Design review: a helical minibinder against a bacterial Ig-like domain

The target is a bacterial Ig-like domain-containing protein from Enterobacteriaceae, and the sequence shown may be a single domain of it. The binder is a 73-residue minibinder that meets the target through its second and third helices. Structures and outcomes alike were computed, with each predicted complex judged at its binding interface; nothing here was measured.

Target sequence: MAITISQIAGDDVLNAAEKGADLLLSGVTQNVEAGQTITITFAGHTYTTQVESDGSWKFTVPANDMKGLKDGETSVEVSVANVSGNGASAGREISVDTAAPTLQINTNRRG

Starting binder sequence: SSPAERAFTQILALGEEFKENGMGDKFDNMFANAQKPVKGKTPKQQLQIYINIIIIMKRMLARAEKKKKKKKQ

Predicted complex (target, then binder):
């Protein structure tokens, strides 16, 4: 059995704009029963989701949960176990880089 | 002992290994975070979350061990 974490934030780098928006975490599993609980740790938080009928998984991290996330390397860790107690896990490193000297977020107010 | 007690005991034992590897802050976060997702869950779901946390902790320790090998003394 296996679990994977797909590319995060498009390039595994979380910039200031992406840190301020909801973040999709996703991946796939192999040889895992649908409905099994996946546990995700990221940014000092723990989340749960379930294996979909097609073997995929996804979870959307609320933007507010990333407010305390510091620049540098961090990781997303996931795990899942079968009903028999066998488990699989994966980790994916991402970089947080909000080093742009931005005084405010420019919004798309121009139509 | 119950499966939940064995899982919890294993989390504590892995936590001591985290502290020995300078990862005490990560253990504190994972321990606090284990309480949050189990709130309102059935006992079966709670046990599954504990098992999943154990799997993550073992992965993190294995990664720390690889870093030790790279540093060579």
């Amino acid at each position: 059995m296996a679990i994977t974490i797909s590319q995060i934030a498009g390039d595994d780098v979380l910039n200031a704009a992406e840190k301020g928006a909801d973040l999709l975490l996703s991946g796939v599993t192999q040889n895992v029963e649908a409905g099994q609980t996946i546990t995700i740790t990221f940014a000092g938080h723990t989340y749960t989701t379930q294996v979909e009928s097609d073997g995929s998984w996804k979870f959307t991290v609320p933007a507010n949960d990333m407010k305390g996330l510091k620049d540098g390397e961090t990781s997303v860790e996931v795990s899942v176990a079968n009903v028999s107690g066998n488990g699989a896990s994966a980790g994916r490193e991402i970089s947080v880089d909000t080093a742009a000297p931005t005084l405010q977020i420019n919004t798309n107010r121009r139509g | 002992s119950s499966p939940a007690e064995r899982a919890f005991t294993q989390i504590l034992a892995l936590g001591e290994e985290f502290k020995e590897n300078g990862m005490g802050d990560k253990f504190d976060n994972m321990f606090a975070n284990a309480q949050k997702p189990v709130k309102g869950k059935t006992p079966k779901q709670q046990l599954q979350i504990y098992i999943n946390i154990i799997i993550i902790m073992k992965r993190m320790l294995a990664r720390a061990e690889k870093k030790k090998k790279k540093k060579k003394q």

The site lies mainly on strands of the target. Thr37, Thr39, Thr41, Thr46 and Thr48 give it a small, polar texture, as do Ser79 and Ser89. Gly85, Gly87 and Gly91 leave stretches with no side chain, and the loop residues Ala43, Gly44 and Val83 also contribute. Glu77 and Glu93 supply negative charge.

In the starting design, binder Asn33 and Pro37 on helix 2 met the target around Gly44 to Thr46. On helix 3, Ile49, Asn52, Ile55 and Ile56 lay along the threonine and serine strands, while Arg59, Met60 and Arg63 faced the two glutamates.

The first mutant carried three helix 3 substitutions: Gln48 to His, Asn52 to Leu and Ile56 to Asn. Predicted binding was essentially unchanged, and the working design stayed as it was. Leu52 still covered target Thr39, Ser79 and Val80, but lost the side-chain hydrogen bonds Asn52 had made to Thr39 and to the backbone of Thr37 and Ala81. Asn56 made new ones, to Thr41, Ser79 and the backbone of Thr39 and Glu77. His48, like Gln48, made only slight contact. The polar gains at 56 may have offset the losses at 52, though the substitutions were not separated.

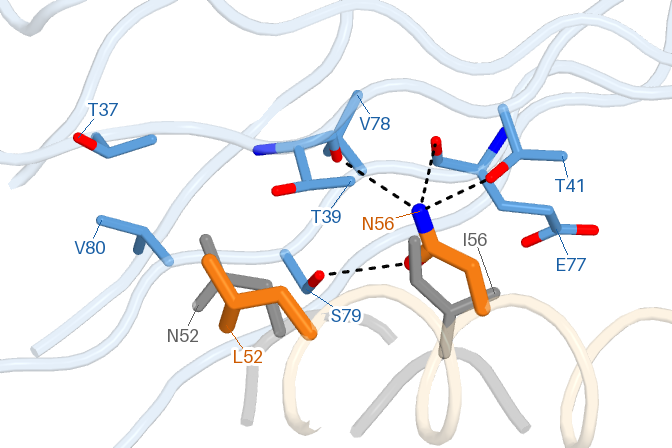
Asn52 to Leu and Ile56 to Asn beside target Thr37, Thr39, Thr41, Glu77, Val78, Ser79 and Val80; old side chains are gray, new ones orange and target residues blue. The close-ups each come from a single predicted structure, whose polar contacts are dashed; the text counts only contacts that most of the models share.

The next mutant changed Arg59, on helix 3, to Ile. It was a far poorer predicted binder and was not kept. Arg59 had formed a salt bridge with target Glu77 and rested against Ala90, whereas Ile59 could not be placed with confidence. A likely reason is that isoleucine has neither a charge nor a polar group to offer beside a glutamate.

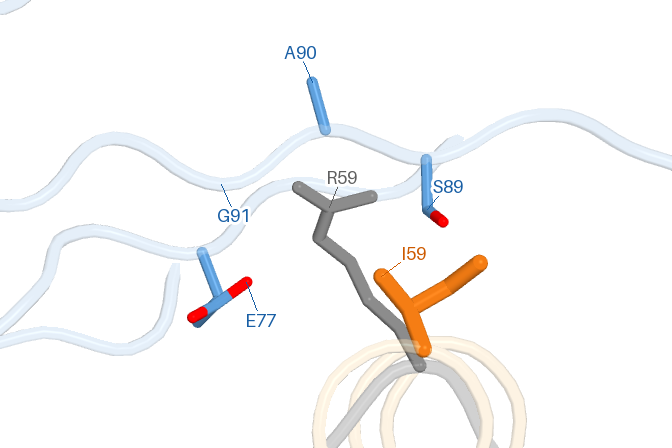
Arg59 to Ile, shown with target Glu77, Ser89, Ala90 and Gly91.

Gln48 to Lys, near the start of helix 3, came out behind in the prediction, so the working design was retained. Gln48 had only brushed target Gln36, Thr37 and Ala81, and the position of Lys48 was uncertain. The contacts explain little here; one possibility is that the added positive charge found no acidic partner among those neighbors.

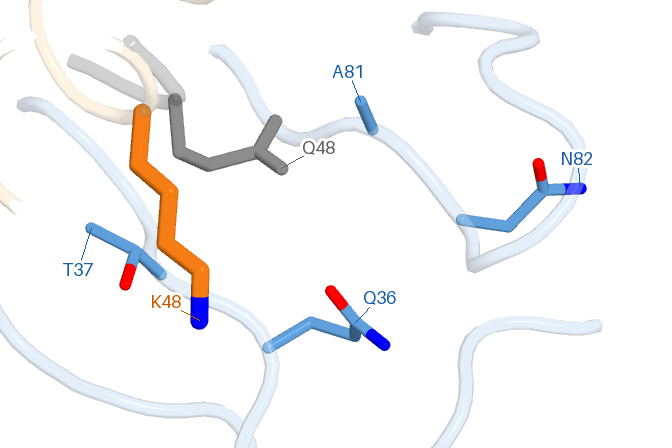
Gln48 to Lys, shown with target Gln36, Thr37, Ala81 and Asn82.

On helix 2, Pro37 to Ser reduced predicted binding, and the substitution was dropped. Pro37 had sat against target Thr46; the model gave no reliable placement for Ser37. Serine is smaller and less nonpolar, which probably left Thr46 less well covered.

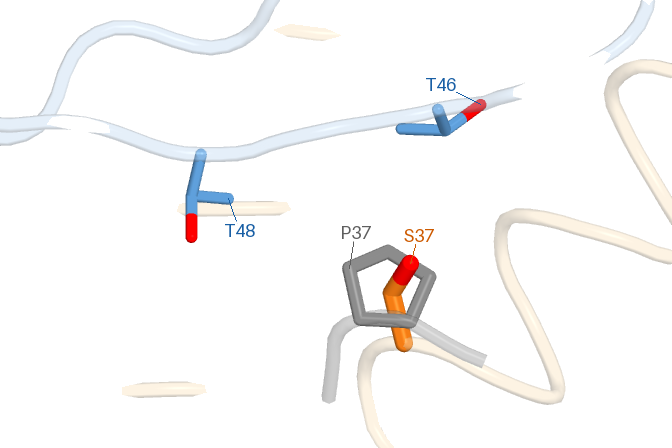
Pro37 to Ser, shown with target Thr46 and Thr48.

Two helix 2 substitutions came together in the next mutant, Ala34 to Leu and Pro37 to Tyr. Predicted affinity increased, and both were carried forward. Tyr37 spread over target Thr46, Tyr47 and Thr48, and its side chain hydrogen-bonded to both the side chain and the backbone of Thr48. Leu34 made only faint contact with Thr46, where Ala34 had made none that was steady. On helix 3, Gln48 now lay against Thr37 and bonded to the backbone of Ala81, and Ile53 reached Thr39. Tyrosine's aromatic ring and hydroxyl plausibly suit this polar strand, but the pair was not tested apart.

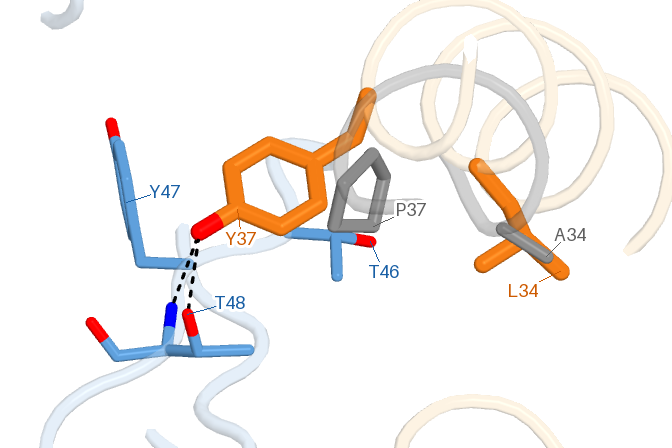
Pro37 to Tyr and Ala34 to Leu, shown with target Thr46, Tyr47 and Thr48.

With those changes in place, Ile55 to Phe, on helix 3, was predicted to diminish binding and was set aside. The side chain moved from target Ser79 to Gly87. Elsewhere, Gln48 exchanged its bond to the Ala81 backbone for one to Thr37, Arg59 touched Ser89, and Arg63 lost a salt bridge with Glu77. That lost charge pairing may account for part of the drop.

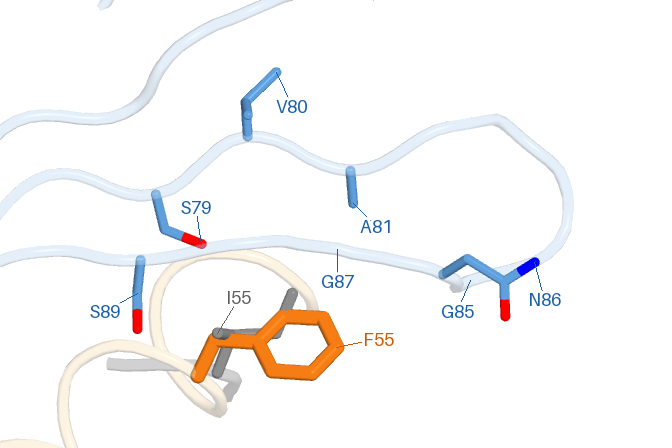
Ile55 to Phe, shown with target Ser79, Val80, Ala81, Gly85, Asn86, Gly87 and Ser89.

The following mutant combined Ile49 to Val with Asn52 to Asp, both on helix 3. It was a poorer predicted binder than the working design, which did not change. Asp52 kept side-chain hydrogen bonds to target Thr39 and the Ala81 backbone and gained one to the Ser79 side chain. It lost those to the backbone of Thr37 and Ser79, contact with Val80, and the bond its own backbone had made to Ser79. Val49 no longer rested on Thr48, and Tyr37 lost its bond to the Thr48 backbone. Aspartate's negative charge, with no positive partner among these contacts, may have hurt, but the shorter Val49 could share the blame.

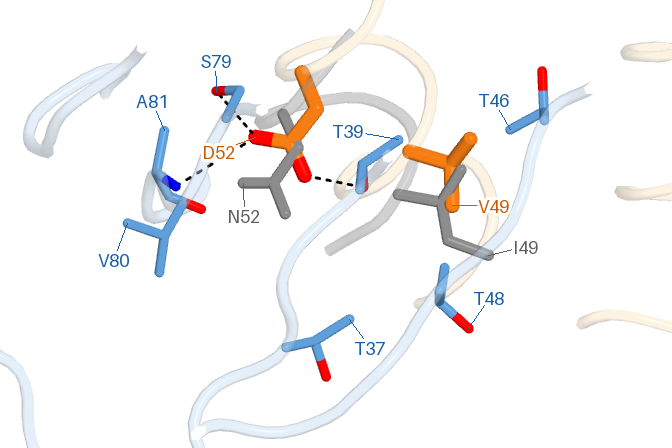
Asn52 to Asp and Ile49 to Val, shown with target Thr37, Thr39, Thr46, Thr48, Ser79, Val80 and Ala81.

Arg59 to Tyr returned to a helix 3 position already examined. This mutant came out ahead in the prediction and became the working design. The salt bridge with target Glu77 disappeared, but Tyr59 lay across Glu77, Ser89, Ala90 and Gly91, and its side chain hydrogen-bonded to the Gly91 backbone. Arg63 now paired with Glu93, while Gln48 and Asn52 each lost a backbone-directed bond, to Ala81 and Ser79 respectively. The broad aromatic surface probably more than repaid the lost charge.

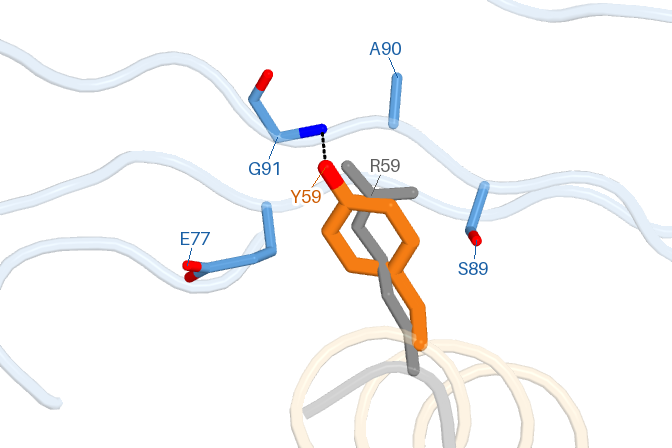
Arg59 to Tyr, shown with target Glu77, Ser89, Ala90 and Gly91.

Further along helix 3, Arg63 to Lys was predicted to boost binding, and Lys63 was carried forward. Both side chains formed a salt bridge with target Glu93, and Arg63 had also pressed against it. Lysine preserved the positive charge, but the contacts do not show why it should have been better than arginine.

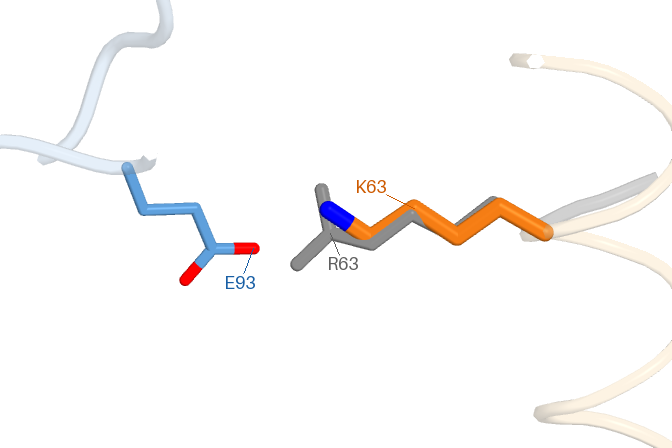
Arg63 to Lys, shown with target Glu93.

Met60 to Gln, one turn before Lys63 on the same helix, lowered predicted affinity and was rejected. Met60 had rested on target Glu77; Gln60 did too, and added a hydrogen bond to it. The extra bond evidently did not pay in the prediction, perhaps because it came at the cost of a nonpolar side chain.

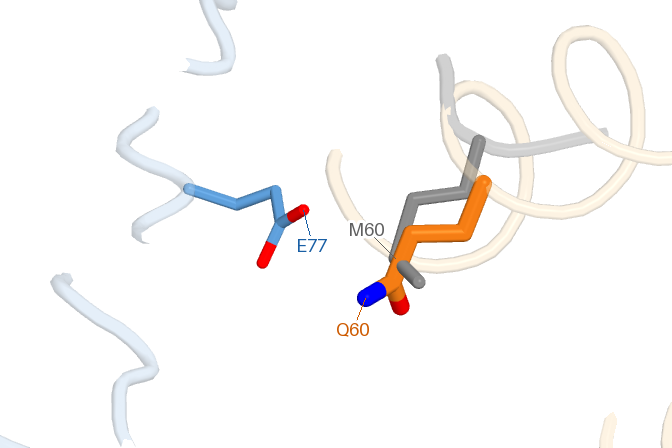
Met60 to Gln, shown with target Glu77.

Asn52 to Asp was then made on its own. Predicted binding was greatly reduced, and Asn52 remained. In the working design, the Asn52 side chain hydrogen-bonded to target Thr39 and the Thr37 backbone, while its own backbone bonded to Ser79. Asp52 had no trustworthy placement. This mutant isolates the substitution, and the likeliest fault is the negative charge that replaced a neutral amide.

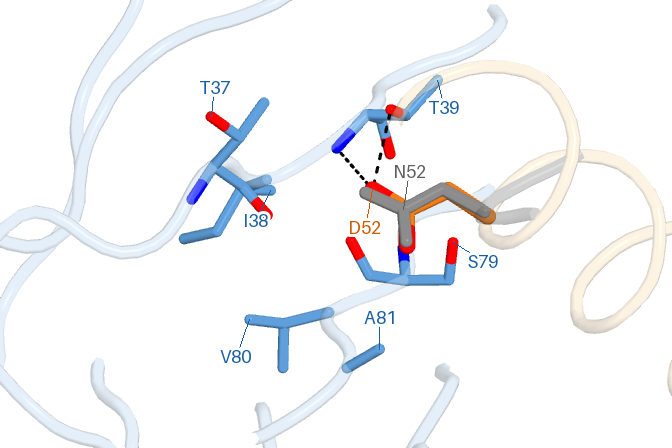
Asn52 to Asp, shown with target Thr37, Ile38, Thr39, Ser79, Val80 and Ala81.

The next mutant joined Tyr37 to Phe on helix 2 with Ile56 to Leu on helix 3. It fell behind the working design in predicted affinity, and neither substitution was kept. Phe37 still covered target Thr46, Tyr47 and Thr48 but lost both hydrogen bonds to Thr48. Leu56 met Thr41 and Glu77, giving up the contacts Ile56 had with Thr39, Val78 and Ser79. Ile55 gained contact with Gly87, and Tyr59 lost its contact with Glu77. The missing hydroxyl at 37 is a plausible cause, though Leu56 may have contributed.

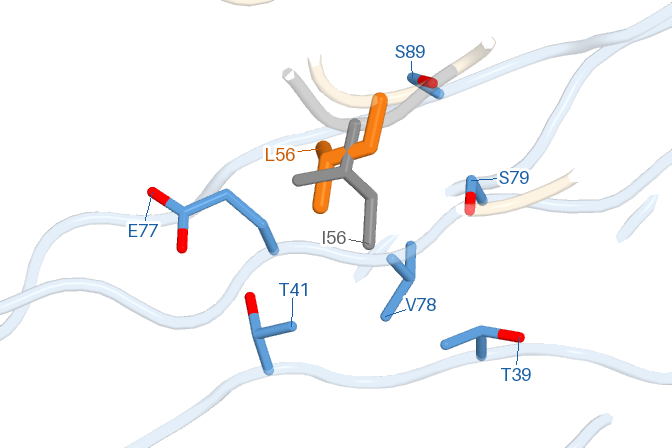
Ile56 to Leu, shown with target Thr39, Thr41, Glu77, Val78, Ser79 and Ser89.

Ile55 to Phe was tried again, now with Tyr59 and Lys63 present. This time predicted binding held level, and Ile55 was retained. Phe55 again left target Ser79 for Gly87, while its own backbone hydrogen-bonded to Ser89. With one contact exchanged for others, an even result is unsurprising; no salt bridge was lost this time.

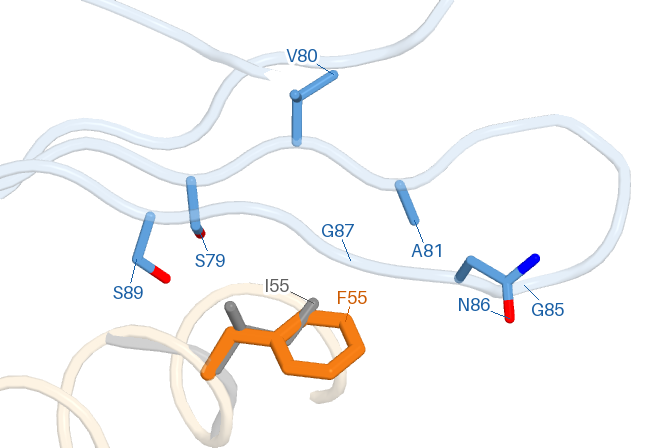
Ile55 to Phe in the later working design, shown with target Ser79, Val80, Ala81, Gly85, Asn86, Gly87 and Ser89.

Ile53 to Val, in the middle of helix 3, was a poorer predicted binder, so Ile53 stayed. Ile53 had rested firmly on target Thr39, whereas Val53 only grazed Thr39 and Ser79. Valine is smaller, which probably left that contact thinner.

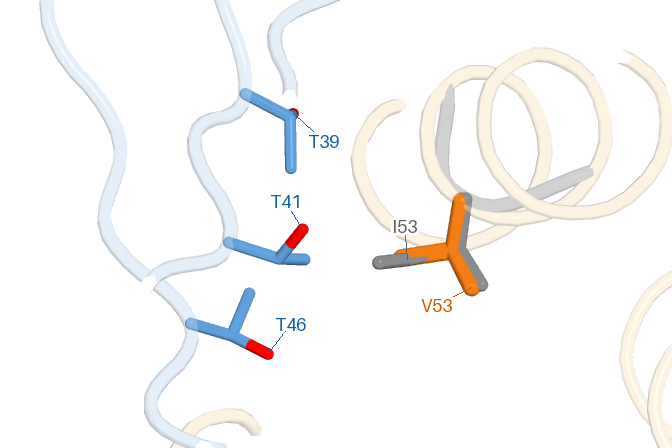
Ile53 to Val, shown with target Thr39, Thr41 and Thr46.

Tyr37 to Leu on helix 2 and Lys63 to Leu on helix 3 formed the next mutant. Its predicted affinity decreased sharply, and both were discarded. Leu37 still met target Thr46 and Thr48 but lost Tyr47 and both hydrogen bonds to Thr48. Leu63 had no steady contact, so the salt bridge with Glu93 was gone. Ile55 gained contacts with Gly87 and Ser89, while Asn33 lost its contact with Gly44. Losing polar and charged partners together plausibly explains the fall, without showing which mattered more.

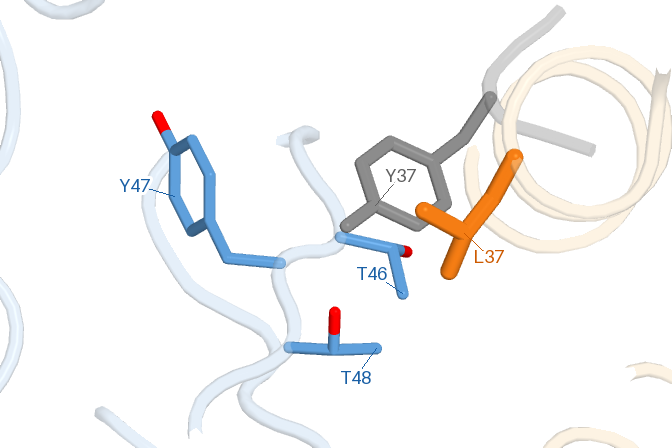
Tyr37 to Leu, shown with target Thr46, Tyr47 and Thr48.

Three helix 3 substitutions followed as a set: Ile55 to Arg, Ile56 to Tyr and Tyr59 to Gln. The mutant was far behind in the prediction and was not adopted. None of the new side chains could be placed confidently, so no new contacts can be described. The set replaced two nonpolar residues and an aromatic one that together had covered target residues from Thr39 to Gly91, and the loss of that surface is a reasonable suspect.

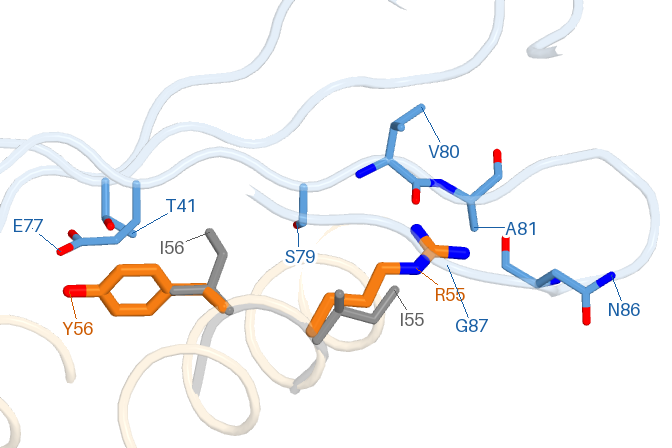
Ile55 to Arg and Ile56 to Tyr, laid onto the earlier design's pose, with target Thr41, Glu77, Ser79, Val80, Ala81, Asn86 and Gly87.

The last mutant combined Gln10 to Glu on helix 1 with Ile55 to Leu and Lys67 to Arg on helix 3. Predicted binding improved, and all three were carried forward. Leu55 kept contact with target Ser79, added Gly87, and hydrogen-bonded through its own backbone to Ser89. Arg67 kept the salt bridge Lys67 had made with Glu93, and residue 10 had no steady target contact before or after. Leucine's added contact is the clearest change, but the gain cannot be assigned to it alone.

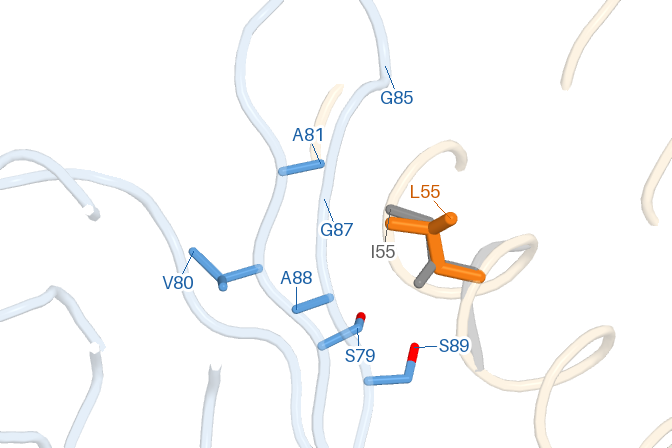
Ile55 to Leu, shown with target Ser79, Val80, Ala81, Gly85, Gly87, Ala88 and Ser89.

This last mutant was the best of the series, and by a large margin a better predicted binder than the starting design. It differs from the start by Gln10 to Glu, Ala34 to Leu, Pro37 to Tyr, Ile55 to Leu, Arg59 to Tyr, Arg63 to Lys and Lys67 to Arg.

Final binder sequence: SSPAERAFTEILALGEEFKENGMGDKFDNMFANLQKYVKGKTPKQQLQIYINIILIMKYMLAKAEKRKKKKKQ

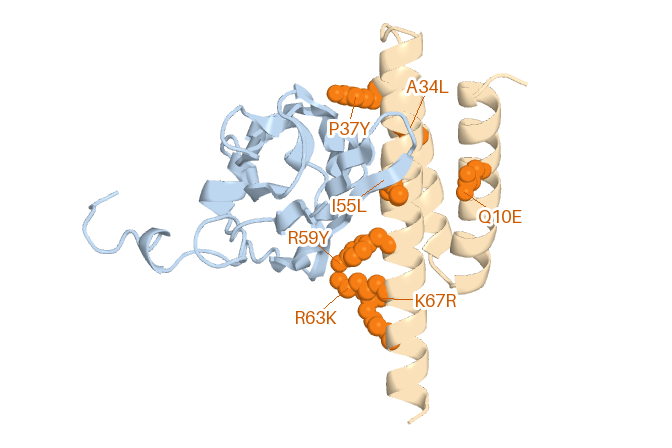
The whole final complex, with the target in pale blue, the binder in pale orange and the side chains that differ from the start as orange spheres.

For this target, the predictions favored aromatic side chains with a hydroxyl at two binder positions. Tyr37 covered target Thr46 to Thr48, and Tyr59 covered Glu77 and Ser89 to Gly91. Serine at 37 and isoleucine at 59 did worse alone; phenylalanine and leucine at 37, and glutamine at 59, failed only in company.

Between them, the middle of helix 3 was favored as a mostly nonpolar face with one neutral polar residue. Ile53 was preferred to valine and Met60 to glutamine. Ile49 and Ile56 made good contacts, but their replacements were never tested alone. Position 55 accepted isoleucine or leucine, with phenylalanine dependent on its surroundings. Asn52 suited the threonine and serine strands, and aspartate there is the clearest thing to avoid. Leucine at 52 was tolerated only alongside other changes, so asparagine may not be essential. At 48, neutral glutamine was favored over lysine.

Near the end of helix 3, positive charge at 63 and 67 matched target Glu93. Lysine was favored over arginine at 63, while arginine at 67 arrived with other changes. The predictions therefore advise against removing those charges, trimming the nonpolar contacts, or placing negative charge against the strands.